The target is a BolA family transcriptional regulator from Pseudomonadota.

Target sequence: MISAEIEARLRAELAPLELSIRDDSAQHAGHAGAREGGHFHVAVVSDRFTGLQRLARHRLVYHCLSDLMQRGIHALAIDARAPGEH

Starting nanobody (VHH), numbered sequentially along the chain: QVQLVESGGGLVQAGGSLRLSCAASGSITAVLRMGWYRQAPGKQRELVAAITEGGSTNYADSVKGRFTISRGNAKNTVYLQMNSLSVEDTAVYYCAAIIMTAIGGSLYYLVYRYWGQGTQVTVSS

This is the structural model for those sequences.
Amino acid sequence: MISAEIEARLRAELAPLELSIRDDSAQHAGHAGAREGGHFHVAVVSDRFTGLQRLARHRLVYHCLSDLMQRGIHALAIDARAPGEH
Amino acid sequence: QVQLVESGGGLVQAGGSLRLSCAASGSITAVLRMGWYRQAPGKQRELVAAITEGGSTNYADSVKGRFTISRGNAKNTVYLQMNSLSVEDTAVYYCAAIIMTAIGGSLYYLVYRYWGQGTQVTVSS
């Protein structure tokens, strides 16, 4: 399952304090983009984001998953927070 | 909304050259990867060449040494220089990009793969 690969990579690269992955692909089945990959929402809290601007955090998450964006992820919604952020 | 617009296709004789261009426009926070796929009649769409925002390139084996992908001076534009064309290069060429956009007042970012409408390249013998 692509969700397990996403989790494994994010845990390895970001050592998250909190990690939530939601597979929204079933909600988008039958739409034009569904054959090109799945839809995922990722919420991650990591000390690796401390001191980074929001765009830099999201680039970091993308780089952890970039090959999966080629093969198994069509859309990725990213919520990346440092510890203690609202 | 994000749009990709290809140009530069056409008819060319074998051994000739073409340069394709693709420009991304719309609400764009970052273009993470941009490139070209092609689809010949009766075949599946295949990667031709791609370039990342860091400048790394990837080419299909069938085009290495003949095709070059590069960024243009214009923002969010890539070019595909296609040399030594053969009839096997005949296809519709699609621009593709992985683009990050901000949503929810920049609380979230969406990373999404976009496609252009395609431009025909026809190589005659």

All structures and binding effects here are computed predictions, and experiments might show something different.

## Candidate 1: R33N

R33N replaces the binder's Arg33, a CDR1 residue that lies against target Gln70 and hydrogen bonds to it. The variant is predicted to bind worse than the starting nanobody, which remains the working design. No reliable bound structure emerges, but asparagine may be too short to reach Gln70.

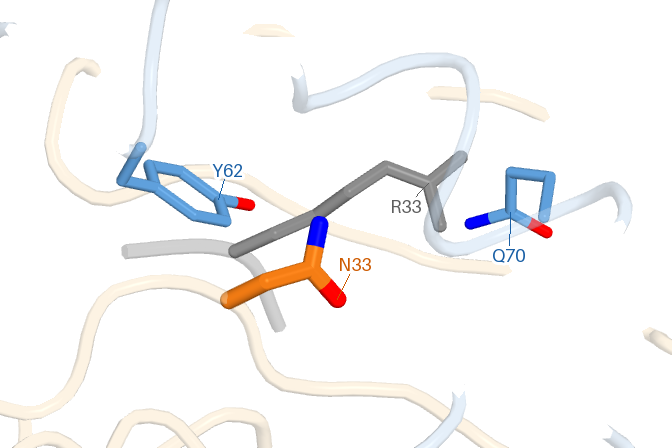
Close-up of R33N, with the old side chain in gray, the new one in orange, and target Tyr62 and Gln70 in blue. Only one of the repeated predictions is pictured each time, with dashes for its possible hydrogen bonds; the text counts only contacts that most of the models share.

## Candidate 2: A30D

A30D puts a negative charge in CDR1, where Ala30 only grazes target Arg59. Against the working design, the predicted outcome is a wash, and alanine stays. Asp30 forms a salt bridge with Arg59 and touches target Leu55, while binder Glu53 gains a hydrogen bond to target His63. Binder Thr29 loses its contact with Leu55, which, along with the cost of desolvating a carboxylate, may cancel the gains.

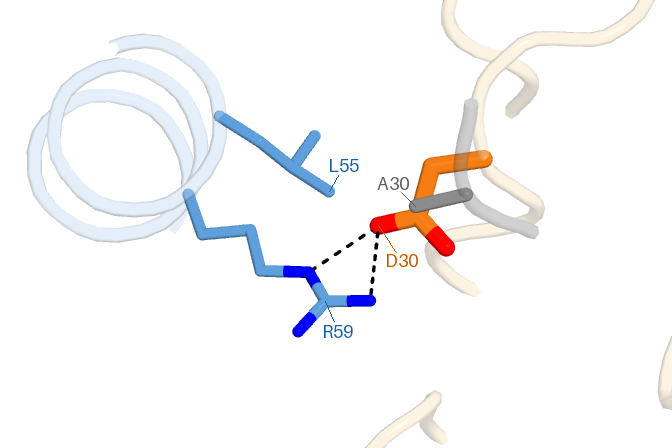
Close-up of A30D with target Leu55 and Arg59.

## Candidate 3: S106G

S106G removes the side chain of Ser106, a CDR3 residue in marginal contact with target Arg54. Following the substitution, predicted binding is enhanced, and this becomes the working design. Gly106 is just as peripheral, but binder Arg113 gains a hydrogen bond to the backbone of target Ile73. Glycine's greater backbone freedom may let the loop settle more comfortably.

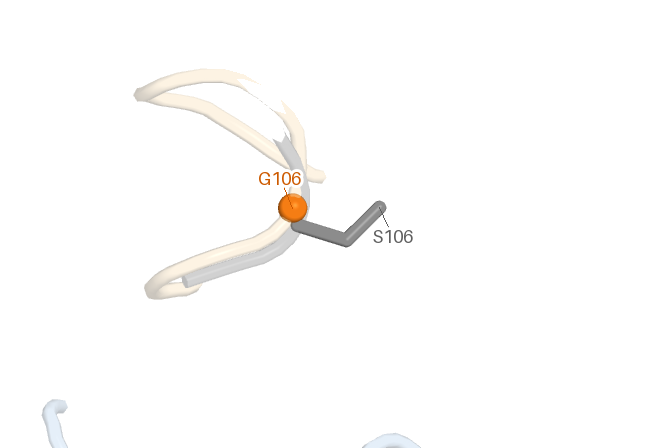
Close-up of S106G, with no target residue near enough to be drawn.

## Candidate 4: G106W

G106W places a large indole at the same position, where glycine only brushes target Arg54. The variant is expected to bind worse than the working design, so Gly106 is kept. Trp106 hydrogen bonds to Arg54 through its backbone, but its ring finds no packing partner. Since glycine also outranks serine, flexibility seems more useful here than a side chain.

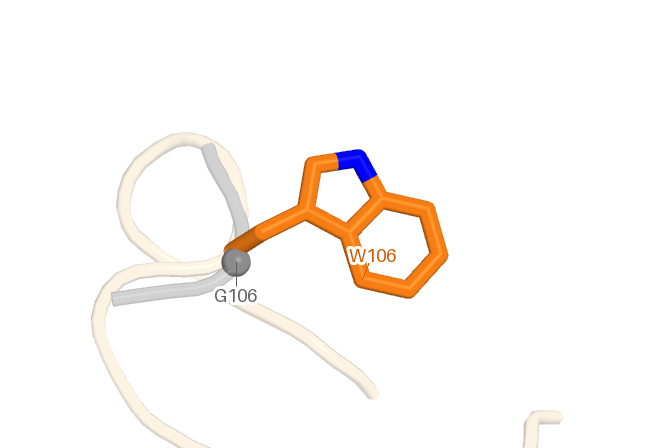
Close-up of G106W in the binder's CDR3.

## Candidate 5: Y109L

Y109L replaces Tyr109 of CDR3, which rests against the target's helical Arg54, Leu55 and His58 and shares a backbone hydrogen bond with target Ile78. The computed outcome is a large loss relative to the working design, and tyrosine stays. The complex cannot be modelled with confidence. Branched leucine may fit poorly where a flat ring lies along the helix.

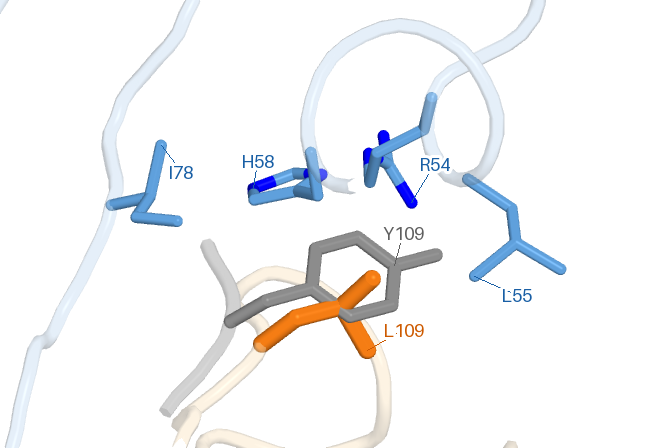
Close-up of Y109L with target Arg54, Leu55, His58 and Ile78.

## Candidate 6: L32I

L32I exchanges Leu32 of CDR1, which packs against target Tyr62, for its isomer. Modelled binding is reduced, and the substitution is dropped. Ile32 still meets Tyr62, so the contacts do not explain the difference. Branching closer to the backbone may suit the local loop shape less well.

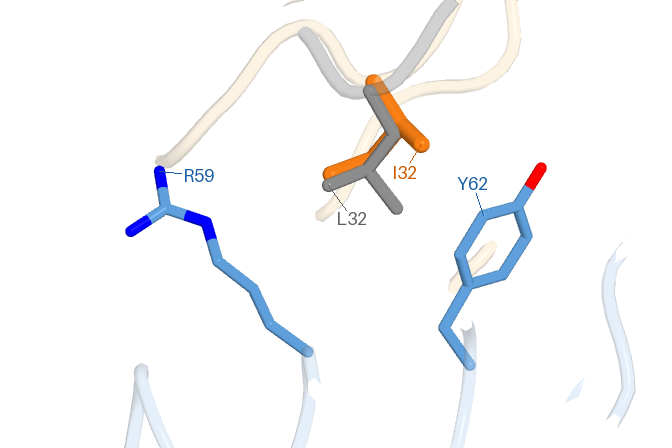
Close-up of L32I with target Arg59 and Tyr62.

## Candidate 7: R113D

R113D reverses the charge of Arg113 in CDR3. This arginine hydrogen bonds to the backbones of target Glu36, Met69 and Ile73, while its own backbone pairs with that of target His74. The variant is predicted to bind far worse and is not kept. It has no dependable placement on the target. Aspartate cannot donate arginine's side-chain hydrogen bonds and may also be repelled by Glu36.

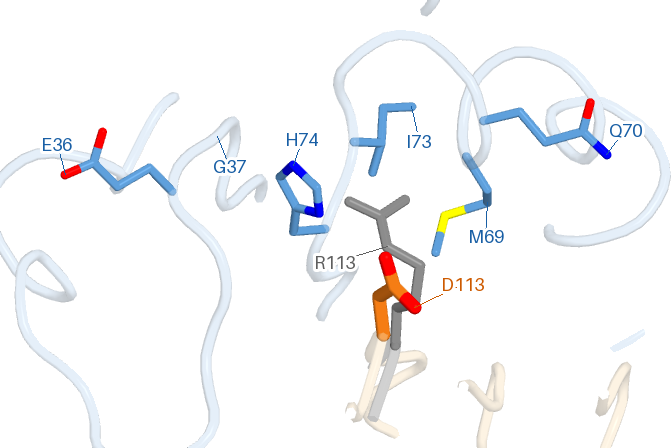
Close-up of R113D with target Glu36, Met69, Ile73 and His74 among the residues drawn.

## Candidate 8: Y108F

Y108F removes the hydroxyl from Tyr108, a CDR3 residue lying against Asp79 on a target strand. The predicted result is neither gain nor loss, leaving the working design unchanged. Phe108 keeps the Asp79 contact, while binder Arg113 loses its hydrogen bond to target Ile73. The hydroxyl appears to contribute little.

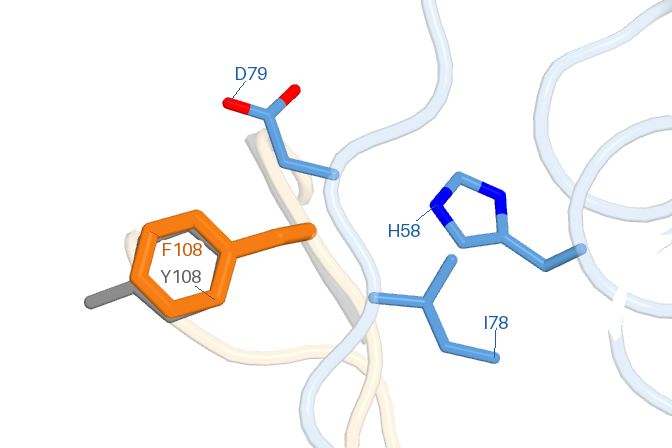
Close-up of Y108F with target His58, Ile78 and Asp79.

## Candidate 9: Y109W

Y109W enlarges the ring of binder Tyr109, which contacts target Arg54, Leu55 and His58 and pairs with the Ile78 backbone. Following the substitution, predicted binding is sharply reduced, and tyrosine is retained. The bound arrangement is too uncertain to interpret. The indole may be too bulky to fit beside the helix while the backbone stays paired.

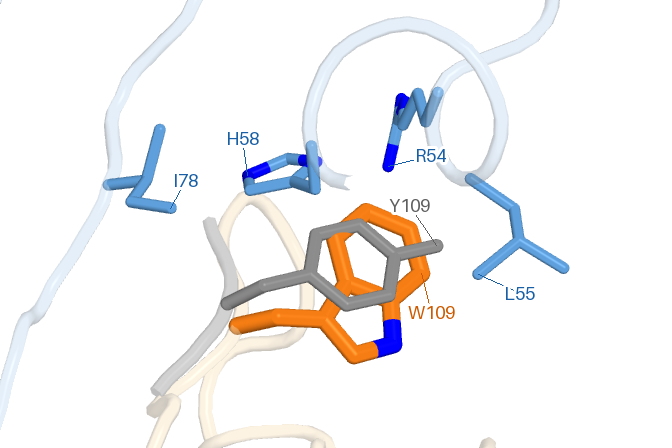
Close-up of Y109W with target Arg54, Leu55, His58 and Ile78.

## Candidate 10: V111L

V111L lengthens Val111 of CDR3, which sits against target Tyr62 and Met69 and forms a backbone hydrogen bond with target Leu76. The variant is expected to bind worse, so valine stays. Leu111 keeps these interactions and adds packing with target Leu76 and Ile78, while packing against target Arg59 passes from binder Glu53 to Met100. The added contacts may reflect crowding of a site that valine already fills.

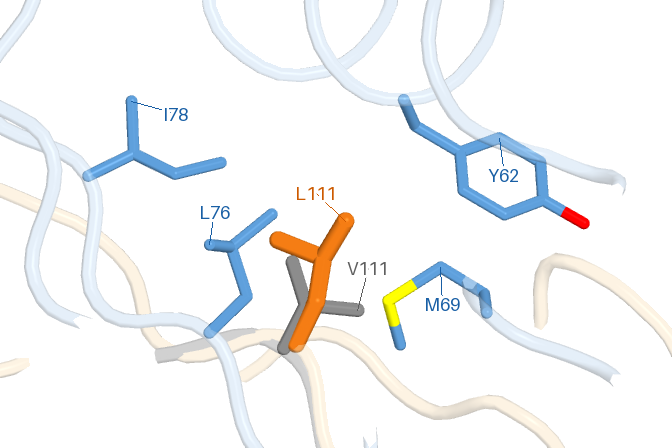
Close-up of V111L with target Tyr62, Met69, Leu76 and Ile78.

## Candidate 11: R113S

R113S puts a small, neutral residue in place of binder Arg113, whose side chain reaches the target backbone at Glu36, Met69 and Ile73. The computed outcome is a large loss against the working design, which keeps arginine. No trustworthy complex is obtained. Because serine and aspartate both fare badly, losing arginine's reach and hydrogen bond donors is a likelier cause than charge repulsion alone.

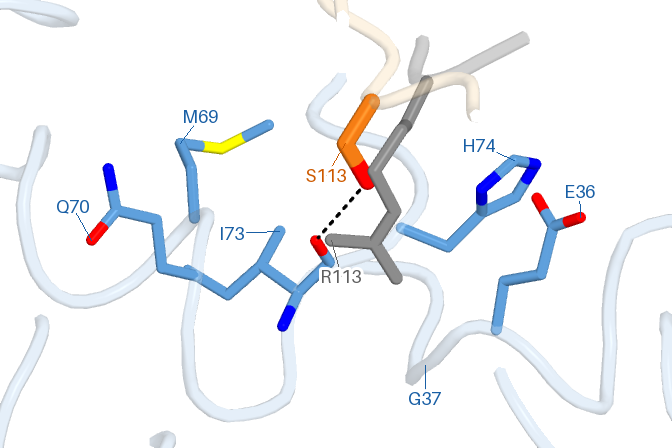
Close-up of R113S with target residues including Glu36, Met69, Ile73 and His74.

## Candidate 12: A30G

A30G strips the methyl group from Ala30 in CDR1, which has only slight contact with target Arg59. Predicted binding is greatly reduced, and alanine is kept. The binder's position on the target is unresolved, and so minor a contact does not explain the loss. Since aspartate is tolerated here, glycine may be loosening a loop shape that both other residues support.

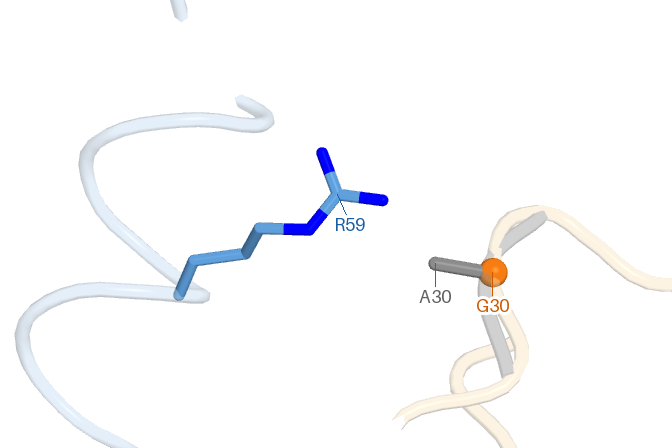
Close-up of A30G with target Arg59.

## Candidate 13: Y108I

Y108I swaps the ring of binder Tyr108, which lies against target Asp79, for a branched aliphatic side chain. The variant is predicted to bind better and becomes the working design, carrying S106G as well. Ile108 still touches Asp79, and binder Arg113 loses its bond to target Ile73, so the contacts offer no clear explanation. Beta-branched isoleucine favors an extended backbone and may steady pairing with the target strand better than either aromatic residue.

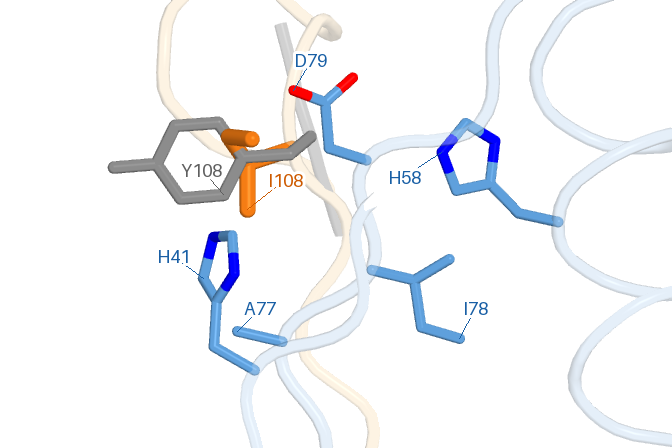
Close-up of Y108I with target His41, His58, Ala77, Ile78 and Asp79.

## Candidate 14: Y109L beside Ile108

Y109L is now made next to Ile108, with binder Tyr109 still contacting target Arg54, Leu55, His58 and the Ile78 backbone. Compared with the working design, the predicted outcome is again a large loss, and the substitution is discarded. Once more there is no credible bound structure, suggesting that leucine's poor fit does not stem from its neighbor at 108.

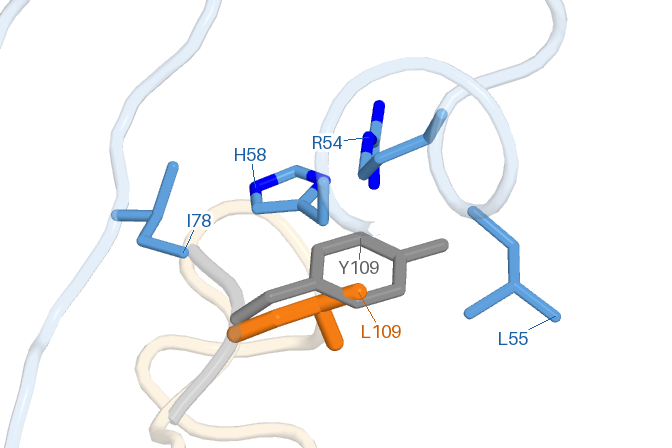
Close-up of Y109L with target Arg54, Leu55, His58 and Ile78.

## Candidate 15: Y109A

Y109A cuts binder Tyr109 back to a methyl group, removing the ring that lies against target Arg54, Leu55 and His58. Following the substitution, modelled binding is enhanced, and Y109A joins the working design. Ala109 retains the His58 contact and the backbone hydrogen bond to target Ile78. Binder Leu107 now packs against Arg54 and hydrogen bonds to His58 through its backbone. Alanine may let the loop approach the helix, whereas leucine at 109 perhaps offers neither this clearance nor tyrosine's flat face.

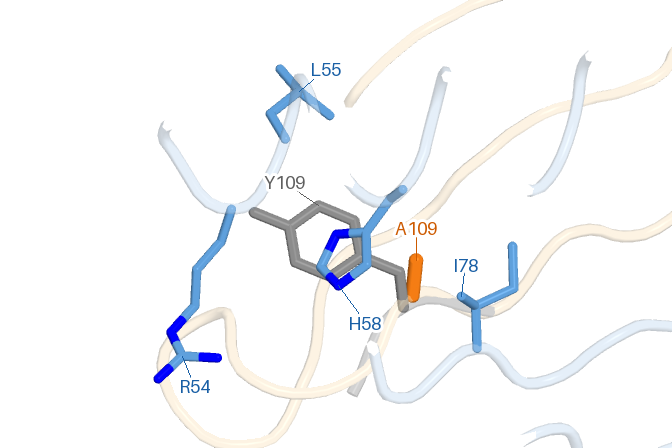
Close-up of Y109A with target Arg54, Leu55, His58 and Ile78.

## Candidate 16: L107T

L107T puts a smaller, polar residue in place of CDR3 Leu107, which leans on target Arg54 and bonds through its backbone to target His58. The variant is expected to bind about equally, and leucine stays. Thr107 gives up the Arg54 packing but keeps the hydrogen bond, suggesting that the backbone matters more here than the side chain.

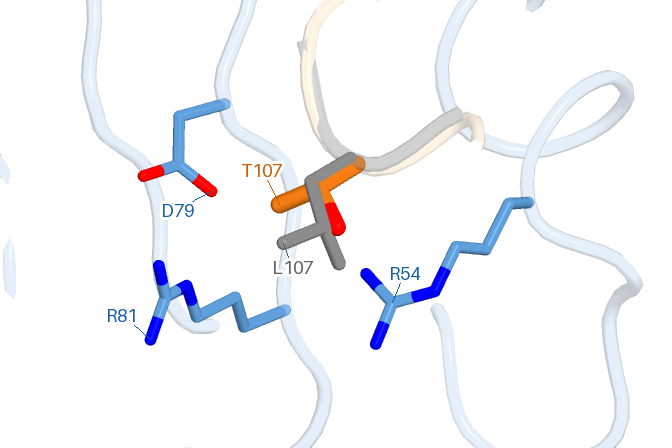
Close-up of L107T with target Arg54, Asp79 and Arg81.

## Candidate 17: L107Y

L107Y replaces the same leucine, in contact with target Arg54 and His58, with an aromatic residue. The computed outcome is a wash, and the working design stands. Tyr107 keeps the backbone bond to His58, hydrogen bonds to Arg54, and lies against both Arg54 and target Arg81. Contacts with flexible, well-hydrated arginines may bring little net benefit.

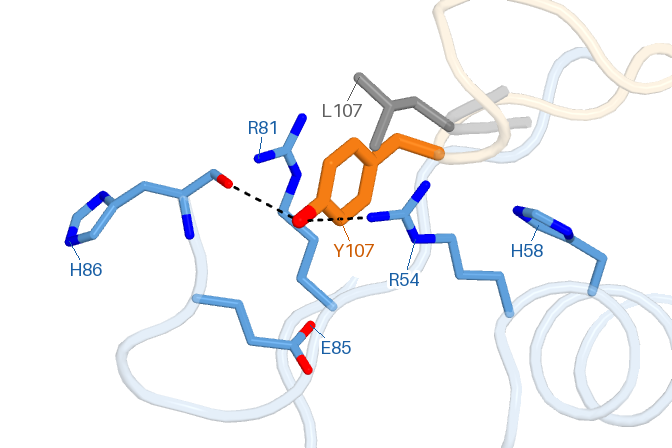
Close-up of L107Y with target residues including Arg54, His58 and Arg81.

## Candidate 18: A109Q

A109Q introduces a longer, polar side chain at binder Ala109, which touches target His58 and pairs with the Ile78 backbone. Predicted binding is reduced, so alanine is retained. Gln109 keeps both interactions and reaches target Leu55, and binder Ile108 gains contact with target Ala77, but binder Leu107 no longer packs against target Arg54. Threonine at 107 loses that packing without penalty, so the cause may instead be crowding or partial burial of the amide.

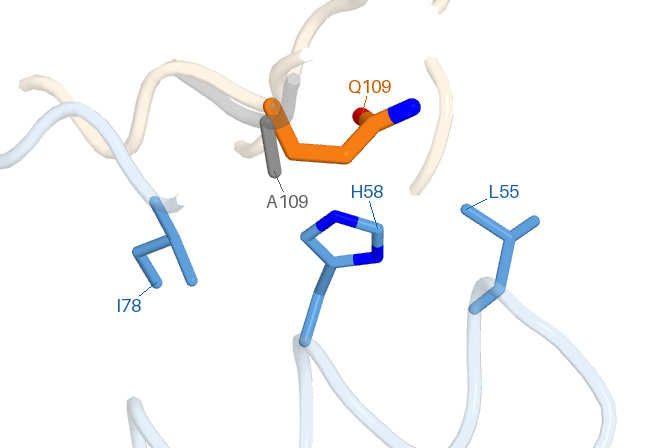
Close-up of A109Q with target Leu55, His58 and Ile78.

## The final design

The best design in the series is candidate 15, which carries S106G, Y108I and Y109A. It is predicted to bind far better than the starting nanobody, and its interface is modelled with confidence.

Final sequence: QVQLVESGGGLVQAGGSLRLSCAASGSITAVLRMGWYRQAPGKQRELVAAITEGGSTNYADSVKGRFTISRGNAKNTVYLQMNSLSVEDTAVYYCAAIIMTAIGGGLIALVYRYWGQGTQVTVSS

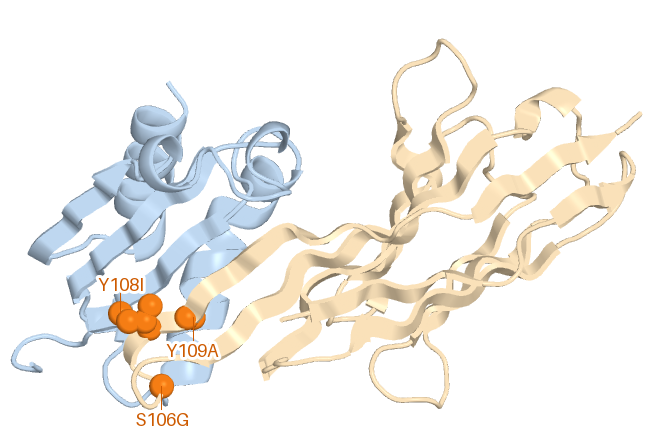
The whole final complex, with the target in pale blue, the binder in pale orange, and side chains that differ from the start as orange spheres.

## What the predictions favor

The predictions favor an extended CDR3 running along the target's strand, with backbone hydrogen bonds from binder positions 109, 111 and 113 to target Ile78, Leu76 and His74. Arginine is strongly preferred at 113, where its long side chain bonds to the target backbone. Compact residues rank best at the nearby positions, with valine at 111, alanine at 109, beta-branched isoleucine at 108 and glycine at 106. Position 107 accepts leucine, threonine or tyrosine, all of which keep a backbone bond to target His58.

Beside the strand, binder Leu32, Ile98 and Val111 cover the hydrophobic patch formed by target Tyr62 and Met69, and binder Arg33 reaches target Gln70. The final model also has salt bridges from binder Glu53 to target Arg59 and from binder Arg45 to target Glu36, although no candidate tests them directly.

The predictions weigh most heavily against aspartate or serine at 113, leucine or tryptophan at 109, and glycine at 30. They also disfavor asparagine at 33, isoleucine at 32, tryptophan at 106, glutamine at 109 and leucine at 111. Overall, they favor side chains that appear to let the CDR3 backbone sit well against the target over those that simply add contacts.